# Mutating a nanobody against an EthD family reductase

Target, an EthD family reductase from Stappiaceae: MSATLHVMYPTGEGLTFDHDYYAGHHMKLVRDGLGDVAESMSASRGIAGGPDIPPGYFAVFTLSVASLDVLQGALANSQAILDDIPNYYNGRPTILIGETIQ

Starting binder, a 124-residue nanobody: QVQLVESGGGLVQAGGSLRLSCAASGFTDDLIVMAWFRRAPGKEREFVAAIFIVNGYTFYTDSVKGRFTISRDHAKNTVSLQMNSLRPEDTAVYYCAALAYVPSGKKYYLKGYWGQGTRVTVSA

Structure prediction before any mutation:
């Protein structure tokens, strides 16, 4: 079973997200720090939600790694990546930690 | 202000048991997960066990499954690691760790916290 981490950046009143910084500088930190353990990683810009519903999120990051213990080790070594989040997002990111179903 | 303080380490013979405790202070309803890591002499730190605070879901590295049990005492805000059937290869410094949201000013951080560690020695 692969383990997954989703980091989601909700929209909201007064919230801002620096898309260029995220796509450039932050994603380079992510690739450099997590590339060796990642089975896959992706980041998506929010475009839309349901009918007449805004996307709800500026962006969603998804990481897949071999197991939950690999994920916990990766998170324990990623403080510099986590500390960079406030440089591009002024809200509270939402985290989902899970295991693959399929 | 989260502090993590481990206790319960010591010297034990193979086949024996120890119970480690980690007291979390600092009033964090913002804790996501608490975990135990260990560092054997000359090796990198490795994951042992974790418990998610919201629902008590637990998981373990393969080498300790069936022998170690992580649990949480809500009343004392402590996390424990019951270690049974100990082997010499379990010898390590065991660290309590936590991941939490931390507001600072108008920003939010995801911060990892570490205790100072407690030594476990398992003799043959």
């Amino acid at each position: 079973m692969s383990a997954t981490l989703h980091v989601m950046y909700p929209t909201g009143e007064g919230l801002t997200f620096d898309h260029d910084y995220y796509a450039g500088h932050h994603m380079k930190l992510v690739r450099d720090g997590l590339g060796d353990v990642a089975e896959s990683m992706s980041a998506s810009r929010g475009i839309a939600g349901g009918p007449d519903i805004p996307p709800g999120y500026f962006a969603v990051f998804t990481l897949s790694v071999a197991s939950l213990d690999v994920l916990q080790g990766a998170l324990a070594n990623s403080q510099a990546i986590l500390d960079d989040i406030p440089n591009y997002y002024n809200g509270r990111p939402t985290i989902l930690i899970g295991e693959t179903i399929q | 202000q989260v502090q993590l303080v481990e206790s319960g380490g010591g010297l034990v013979q193979a086949g024996g048991s120890l119970r480690l405790s980690c007291a979390a202070s600092g009033f964090t309803d913002d804790l996501i997960v608490m975990a135990w890591f260990r560092r054997a002499p000359g090796k990198e730190r490795e994951f042992v066990a974790a418990i998610f605070i919201v629902n008590g879901y637990t998981f373990y590295t393969d080498s300790v499954k069936g022998r170690f049990t992580i649990s949480r005492d809500h009343a004392k805000n402590t996390v424990s690691l019951q270690m049974n059937s100990l082997r010499p290869e379990d010898t390590a410094v065991y660290y309590c760790a936590a991941l939490a949201y931390v507001p600072s000013g108008k920003k939010y951080y995801l911060k990892g916290y570490w205790g100072q560690g407690t030594r476990v020695t398992v003799s043959a």

The site comprised helical target residues between Leu68 and Pro86, a loop from Asn90 to Pro93, and strand residues including Ile95 and Ile97. The nanobody's framework lay against the helical surface, its CDR2 loop met target Leu68 and Ile97, and its CDR3 loop reached from target Gln79 to Ile95. Residues are numbered sequentially along each chain, without an antibody numbering scheme.

All structures and outcomes here were computed, and none was tested experimentally.

## Tyrosine 101 to serine

Changing tyrosine 101 to serine sent predicted binding far below that of the starting design, the first incumbent. Tyr101 had rested against target Arg92, Pro93 and Ile95, hydrogen bonding to the backbone of the latter two. Serine was probably too short to do likewise, and the mutant could not be placed reliably on the target.

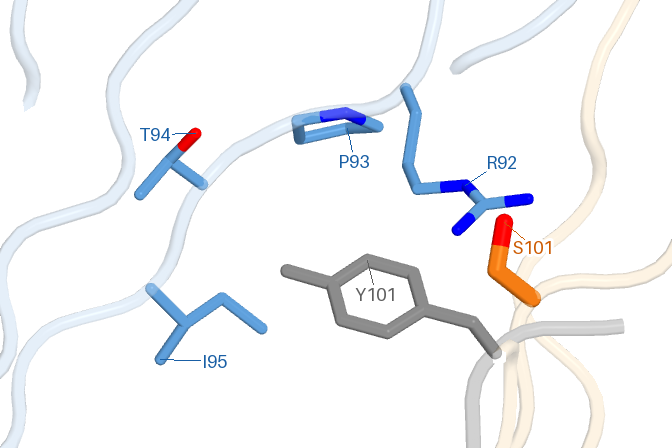
Tyrosine 101 to serine, with the old side chain gray, the new one orange, and target Arg92, Pro93, Thr94 and Ile95 blue. Throughout, dashed lines are the polar contacts of just the one model drawn; some don't hold up in repeat predictions, and the text doesn't count them.

## Phenylalanine 52 to methionine

Against the incumbent, the phenylalanine 52 to methionine mutant roughly tied on predicted affinity and was not kept. Both side chains contacted target Ile97, suggesting that a sizeable hydrophobic group sufficed, aromatic or not.

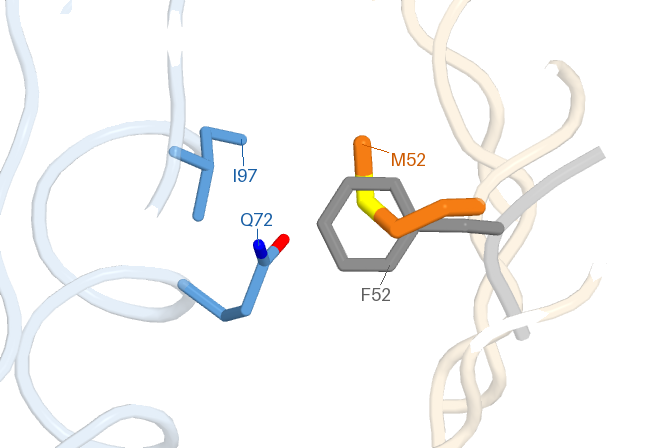
Phenylalanine 52 to methionine, beside target Gln72 and Ile97.

## Tyrosine 101 to phenylalanine

Mutating tyrosine 101 to phenylalanine made modelled engagement fade sharply. No dependable binding arrangement emerged. Since phenylalanine lacks only the hydroxyl, tyrosine's hydrogen bonding to the target backbone probably mattered.

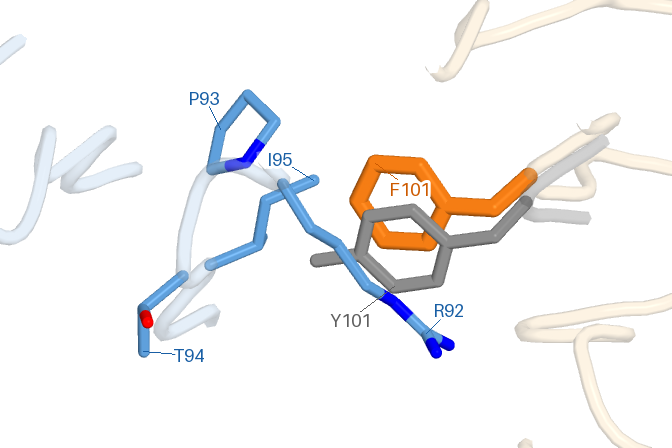
Tyrosine 101 to phenylalanine, beside target Arg92 through Ile95.

## Tyrosine 108 to phenylalanine and lysine 111 to tyrosine

Once tyrosine 108 became phenylalanine and lysine 111 became tyrosine, predicted affinity was much lower. Tyr108 had lain against target Gly91 and Arg92, while Lys111 had formed a salt bridge with target Asp83. The mutant's placement was uncertain, and either mutation could have contributed.

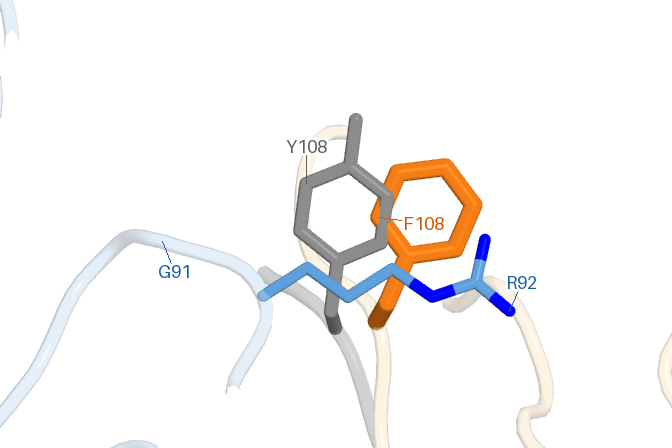
Tyrosine 108 to phenylalanine, beside target Gly91 and Arg92.

## Proline 103 to glutamate and serine 104 to tyrosine

In the prediction, changing proline 103 to glutamate and serine 104 to tyrosine strengthened binding, and this mutant became the incumbent. Neither CDR3 position touched the target consistently before or after, so contacts did not explain the gain.

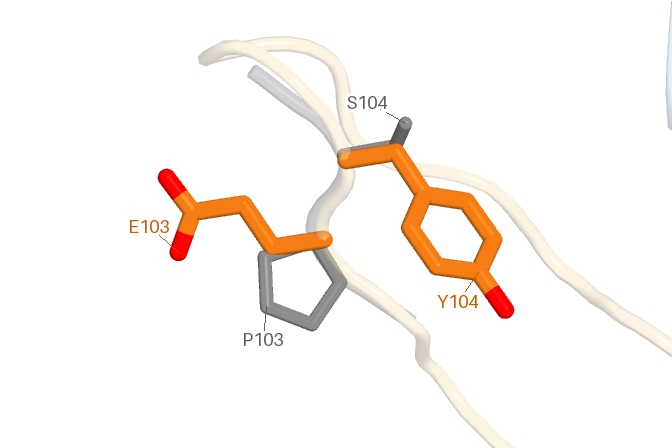
Proline 103 to glutamate and serine 104 to tyrosine, with no target residue near enough to draw.

## Phenylalanine 52 to serine and leucine 110 to isoleucine

With phenylalanine 52 changed to serine and leucine 110 to isoleucine, the nanobody was expected to bind far worse. Phe52 had covered target Ile97, while Leu110 had fitted against target Leu82 and Ile95. Losing the ring or moving the side-chain branch could have disturbed this hydrophobic packing, but the complex was too uncertain to tell.

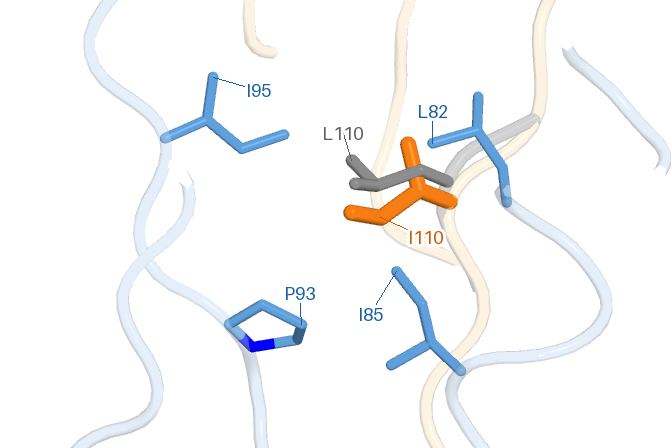
Leucine 110 to isoleucine, beside target Leu82, Ile85, Pro93 and Ile95.

## Lysine 111 to asparagine

When lysine 111 was changed to asparagine, predicted binding dropped steeply. The mutant found no reliable position on the target. Short, neutral asparagine cannot form lysine's salt bridge with target Asp83, a likely reason for the loss.

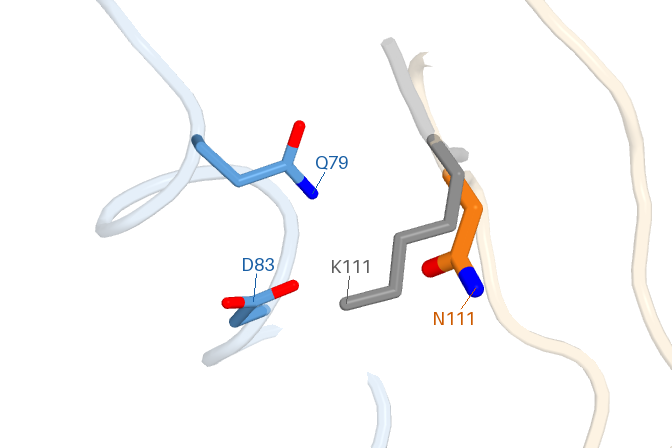
Lysine 111 to asparagine, beside target Gln79 and Asp83.

## Tyrosine 101 to histidine and leucine 110 to phenylalanine

The mutant combining tyrosine 101 to histidine with leucine 110 to phenylalanine lost heavily to the incumbent on predicted affinity. Histidine may have fallen short of the target Pro93 backbone, or phenylalanine may have crowded target Leu82. No trustworthy structure emerged to distinguish these possibilities.

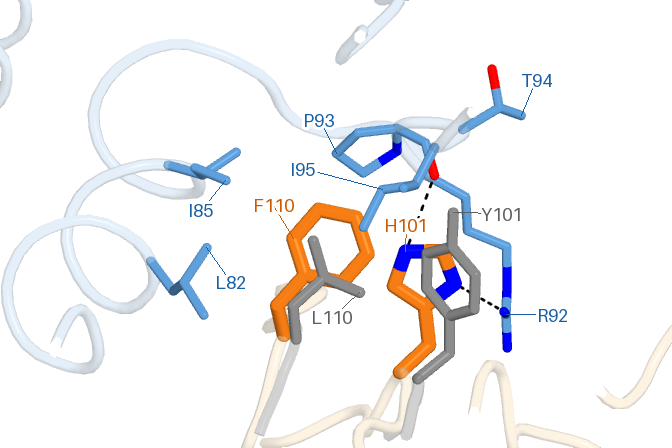
Tyrosine 101 to histidine and leucine 110 to phenylalanine, beside target Leu82, Arg92, Pro93 and Ile95.

## Valine 33 to glutamate

Mutating valine 33 to glutamate intensified modelled engagement and gave a new incumbent. Valine, in CDR1, had only grazed target Gln72, whereas the longer, polar glutamate hydrogen bonded to it, which plausibly explained the gain. Meanwhile, binder Ile32 gained contact with target Ile95 and binder Leu110 lost it.

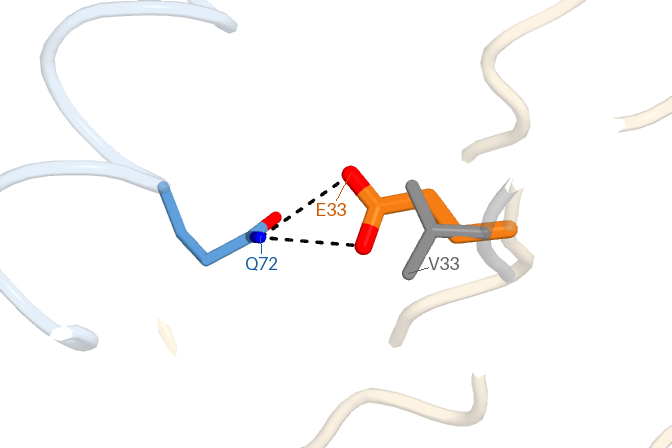
Valine 33 to glutamate, beside target Gln72.

## Phenylalanine 59 to glutamine

Once phenylalanine 59 became glutamine, predicted affinity was essentially unchanged, and the incumbent stood. This CDR2 position stayed against target Leu68 but exchanged packing with target Gln72 for a hydrogen bond, apparently an even trade.

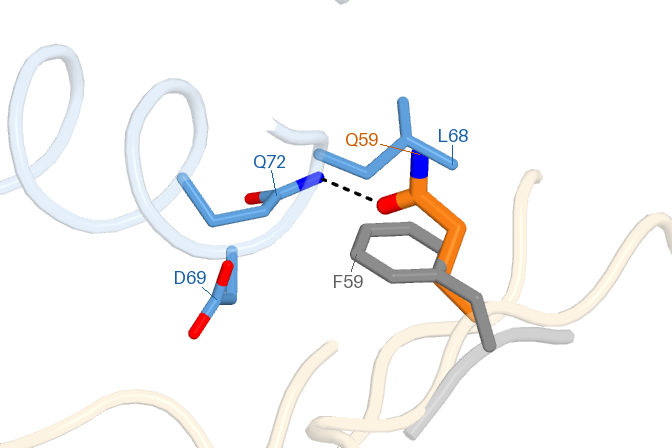
Phenylalanine 59 to glutamine, beside target Leu68, Asp69 and Gln72.

## Phenylalanine 59 to tyrosine

Changing phenylalanine 59 to tyrosine made little difference to computed binding, so phenylalanine stayed. Tyrosine retained contact with target Leu68 and shifted from target Gln72 to Asp69, hydrogen bonding to its backbone. Again, a new bond seemed only to offset lost packing.

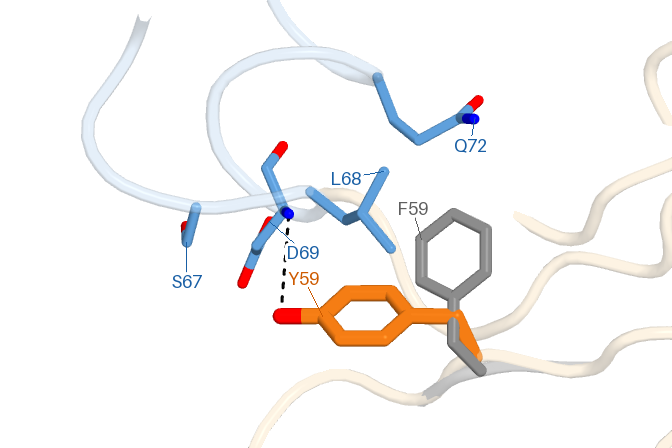
Phenylalanine 59 to tyrosine, beside target Ser67, Leu68, Asp69 and Gln72.

## Glycine 112 to phenylalanine

With glycine 112 changed to phenylalanine, the nanobody was predicted to bind better and became the incumbent. The position kept its backbone hydrogen bond to target Gln79, and the new ring settled against target Leu75 and Ala76. It probably buried a hydrophobic helical patch that glycine, lacking a side chain, could not cover.

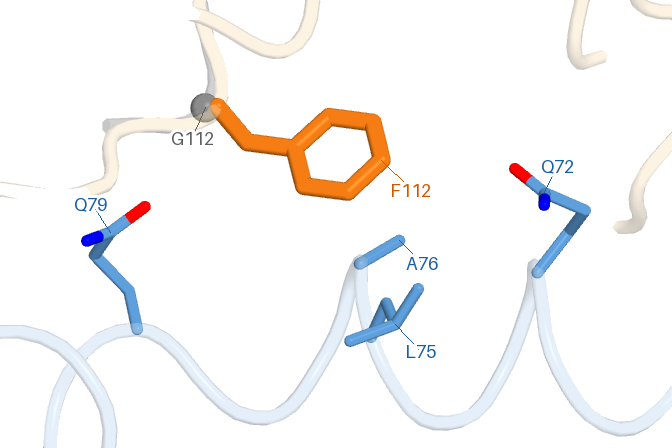
Glycine 112 to phenylalanine, beside target Gln72, Leu75, Ala76 and Gln79.

## Tyrosine 101 to aspartate

When tyrosine 101 was changed to aspartate, predicted binding went down. Aspartate formed a salt bridge with target Arg92 but gave up the packing and backbone hydrogen bond at target Pro93. Complementary charge apparently could not repay that loss.

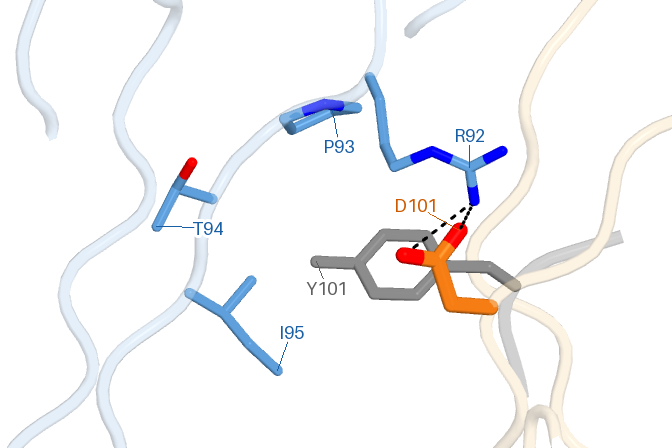
Tyrosine 101 to aspartate, beside target Arg92 through Ile95.

## Tyrosine 57 to phenylalanine and phenylalanine 112 to tryptophan

The mutant carrying tyrosine 57 to phenylalanine and phenylalanine 112 to tryptophan drew about level with the incumbent on predicted affinity and was set aside. Position 57 still brushed target Leu68 but no longer Glu99. Trp112 preserved phenylalanine's contacts and added a hydrogen bond to the target Leu75 backbone, while binder Thr61 came against target Asp69. These additions brought no evident net benefit.

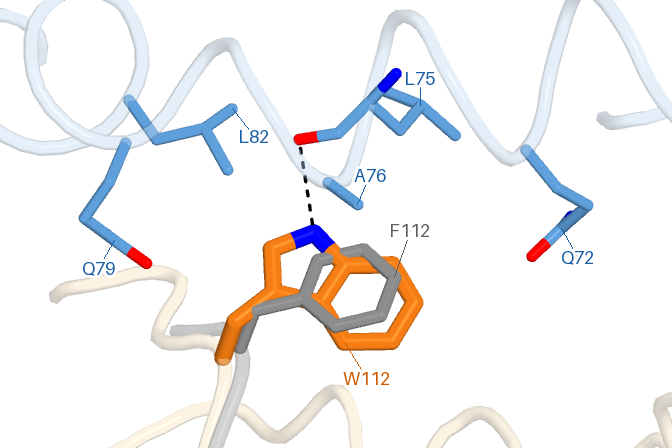
Phenylalanine 112 to tryptophan, beside target Leu75, Ala76 and Gln79.

## Glutamate 33 to serine and phenylalanine 52 to serine

On changing glutamate 33 to serine and phenylalanine 52 to serine, modelled engagement weakened greatly. Neither small side chain maintained contact, so both the hydrogen bond to target Gln72 and the packing against target Ile97 disappeared. Their separate costs remained unknown.

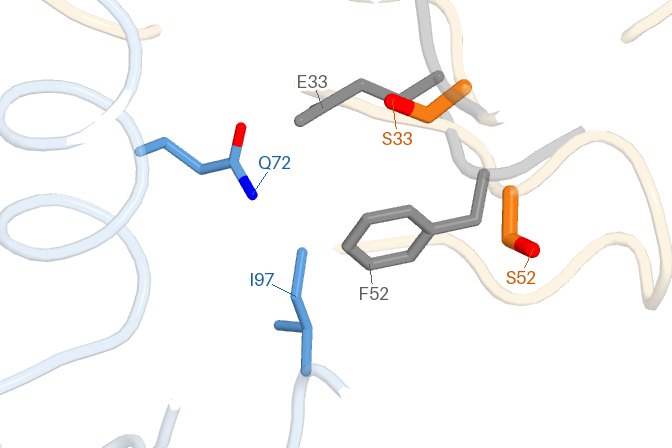
Glutamate 33 and phenylalanine 52 to serine, beside target Gln72 and Ile97.

## Tyrosine 101 to serine, revisited

Once tyrosine 101 was changed to serine in the current incumbent, predicted affinity was lower. Serine hydrogen bonded to target Arg92 but lost hold of target Pro93. The penalty was milder than in the starting design, perhaps because the mutations accepted since then supported the interface elsewhere.

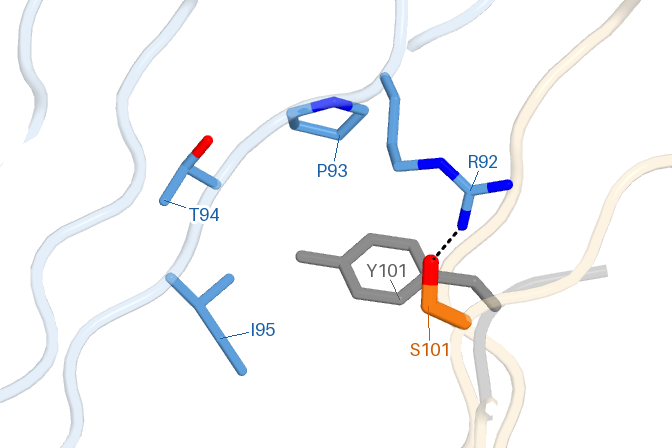
Tyrosine 101 to serine, beside target Arg92 through Ile95.

## Tyrosine 57 to isoleucine and tyrosine 101 to glutamine

As modelled, changing tyrosine 57 to isoleucine and tyrosine 101 to glutamine weakened binding. Position 57 lost its glancing contacts with target Leu68 and Glu99. Gln101 hydrogen bonded to target Arg92 and the Pro93 backbone but no longer packed against the proline. That packing may have mattered, although neither mutation was tested alone.

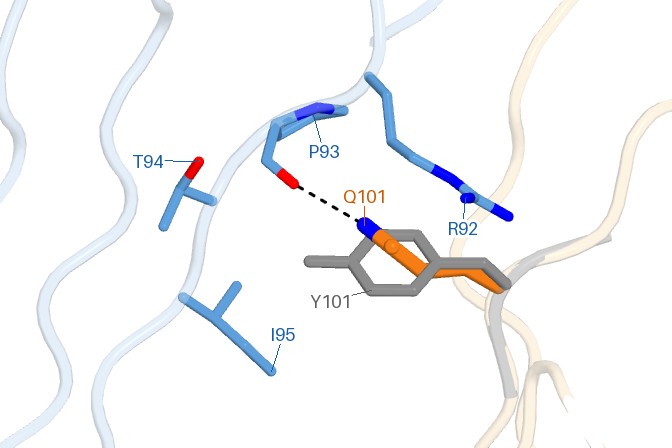
Tyrosine 101 to glutamine, beside target Arg92 through Ile95.

## Lysine 111 to tyrosine

With lysine 111 changed to tyrosine, the nanobody was expected to bind worse. The ring leaned on target Gln79, but the salt bridge to target Asp83 was gone. As with asparagine, the missing positive charge was the likely cause.

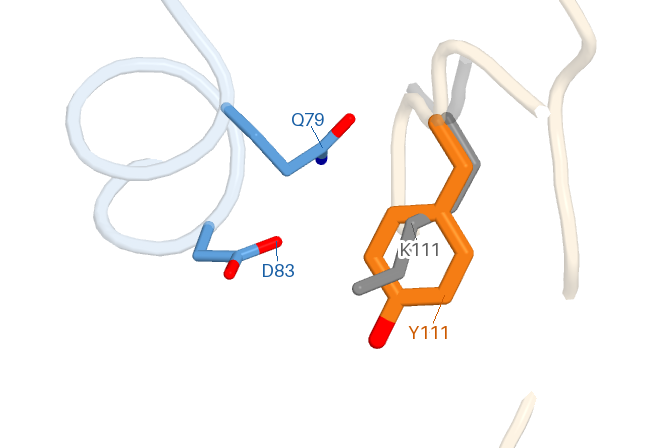
Lysine 111 to tyrosine, beside target Gln79 and Asp83.

## The final design and what the target wants

The best design combined valine 33 to glutamate, proline 103 to glutamate, serine 104 to tyrosine and glycine 112 to phenylalanine. Its predicted binding was far better than that of the starting nanobody.

Final sequence: QVQLVESGGGLVQAGGSLRLSCAASGFTDDLIEMAWFRRAPGKEREFVAAIFIVNGYTFYTDSVKGRFTISRDHAKNTVSLQMNSLRPEDTAVYYCAALAYVEYGKKYYLKFYWGQGTRVTVSA

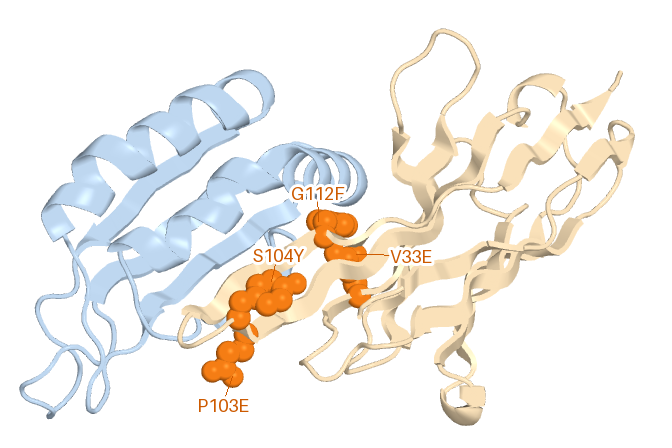
The final complex, with the target pale blue, the binder pale orange, and side chains that differ from the start as orange spheres.

The predictions favored a binder anchored by Tyr101, offering both ring and hydroxyl to the target loop at Pro93, and by positively charged Lys111 opposite target Asp83. They rewarded a polar side chain at position 33 long enough to reach target Gln72, and an aromatic ring at 112 over target Leu75 and Ala76. Binder Glu103 and Tyr104 helped as a pair, for reasons the contacts left unexplained.

Binder position 52 accepted either phenylalanine or methionine against target Ile97, and position 59 accepted phenylalanine, tyrosine or glutamine. The predictions disfavored replacing Tyr101 or neutralizing Lys111. Serine at 33 or 52 and replacements of Leu110 also warranted caution, though they were tried only in double mutants. New polar contacts brought no predicted gain where they came at the expense of established packing.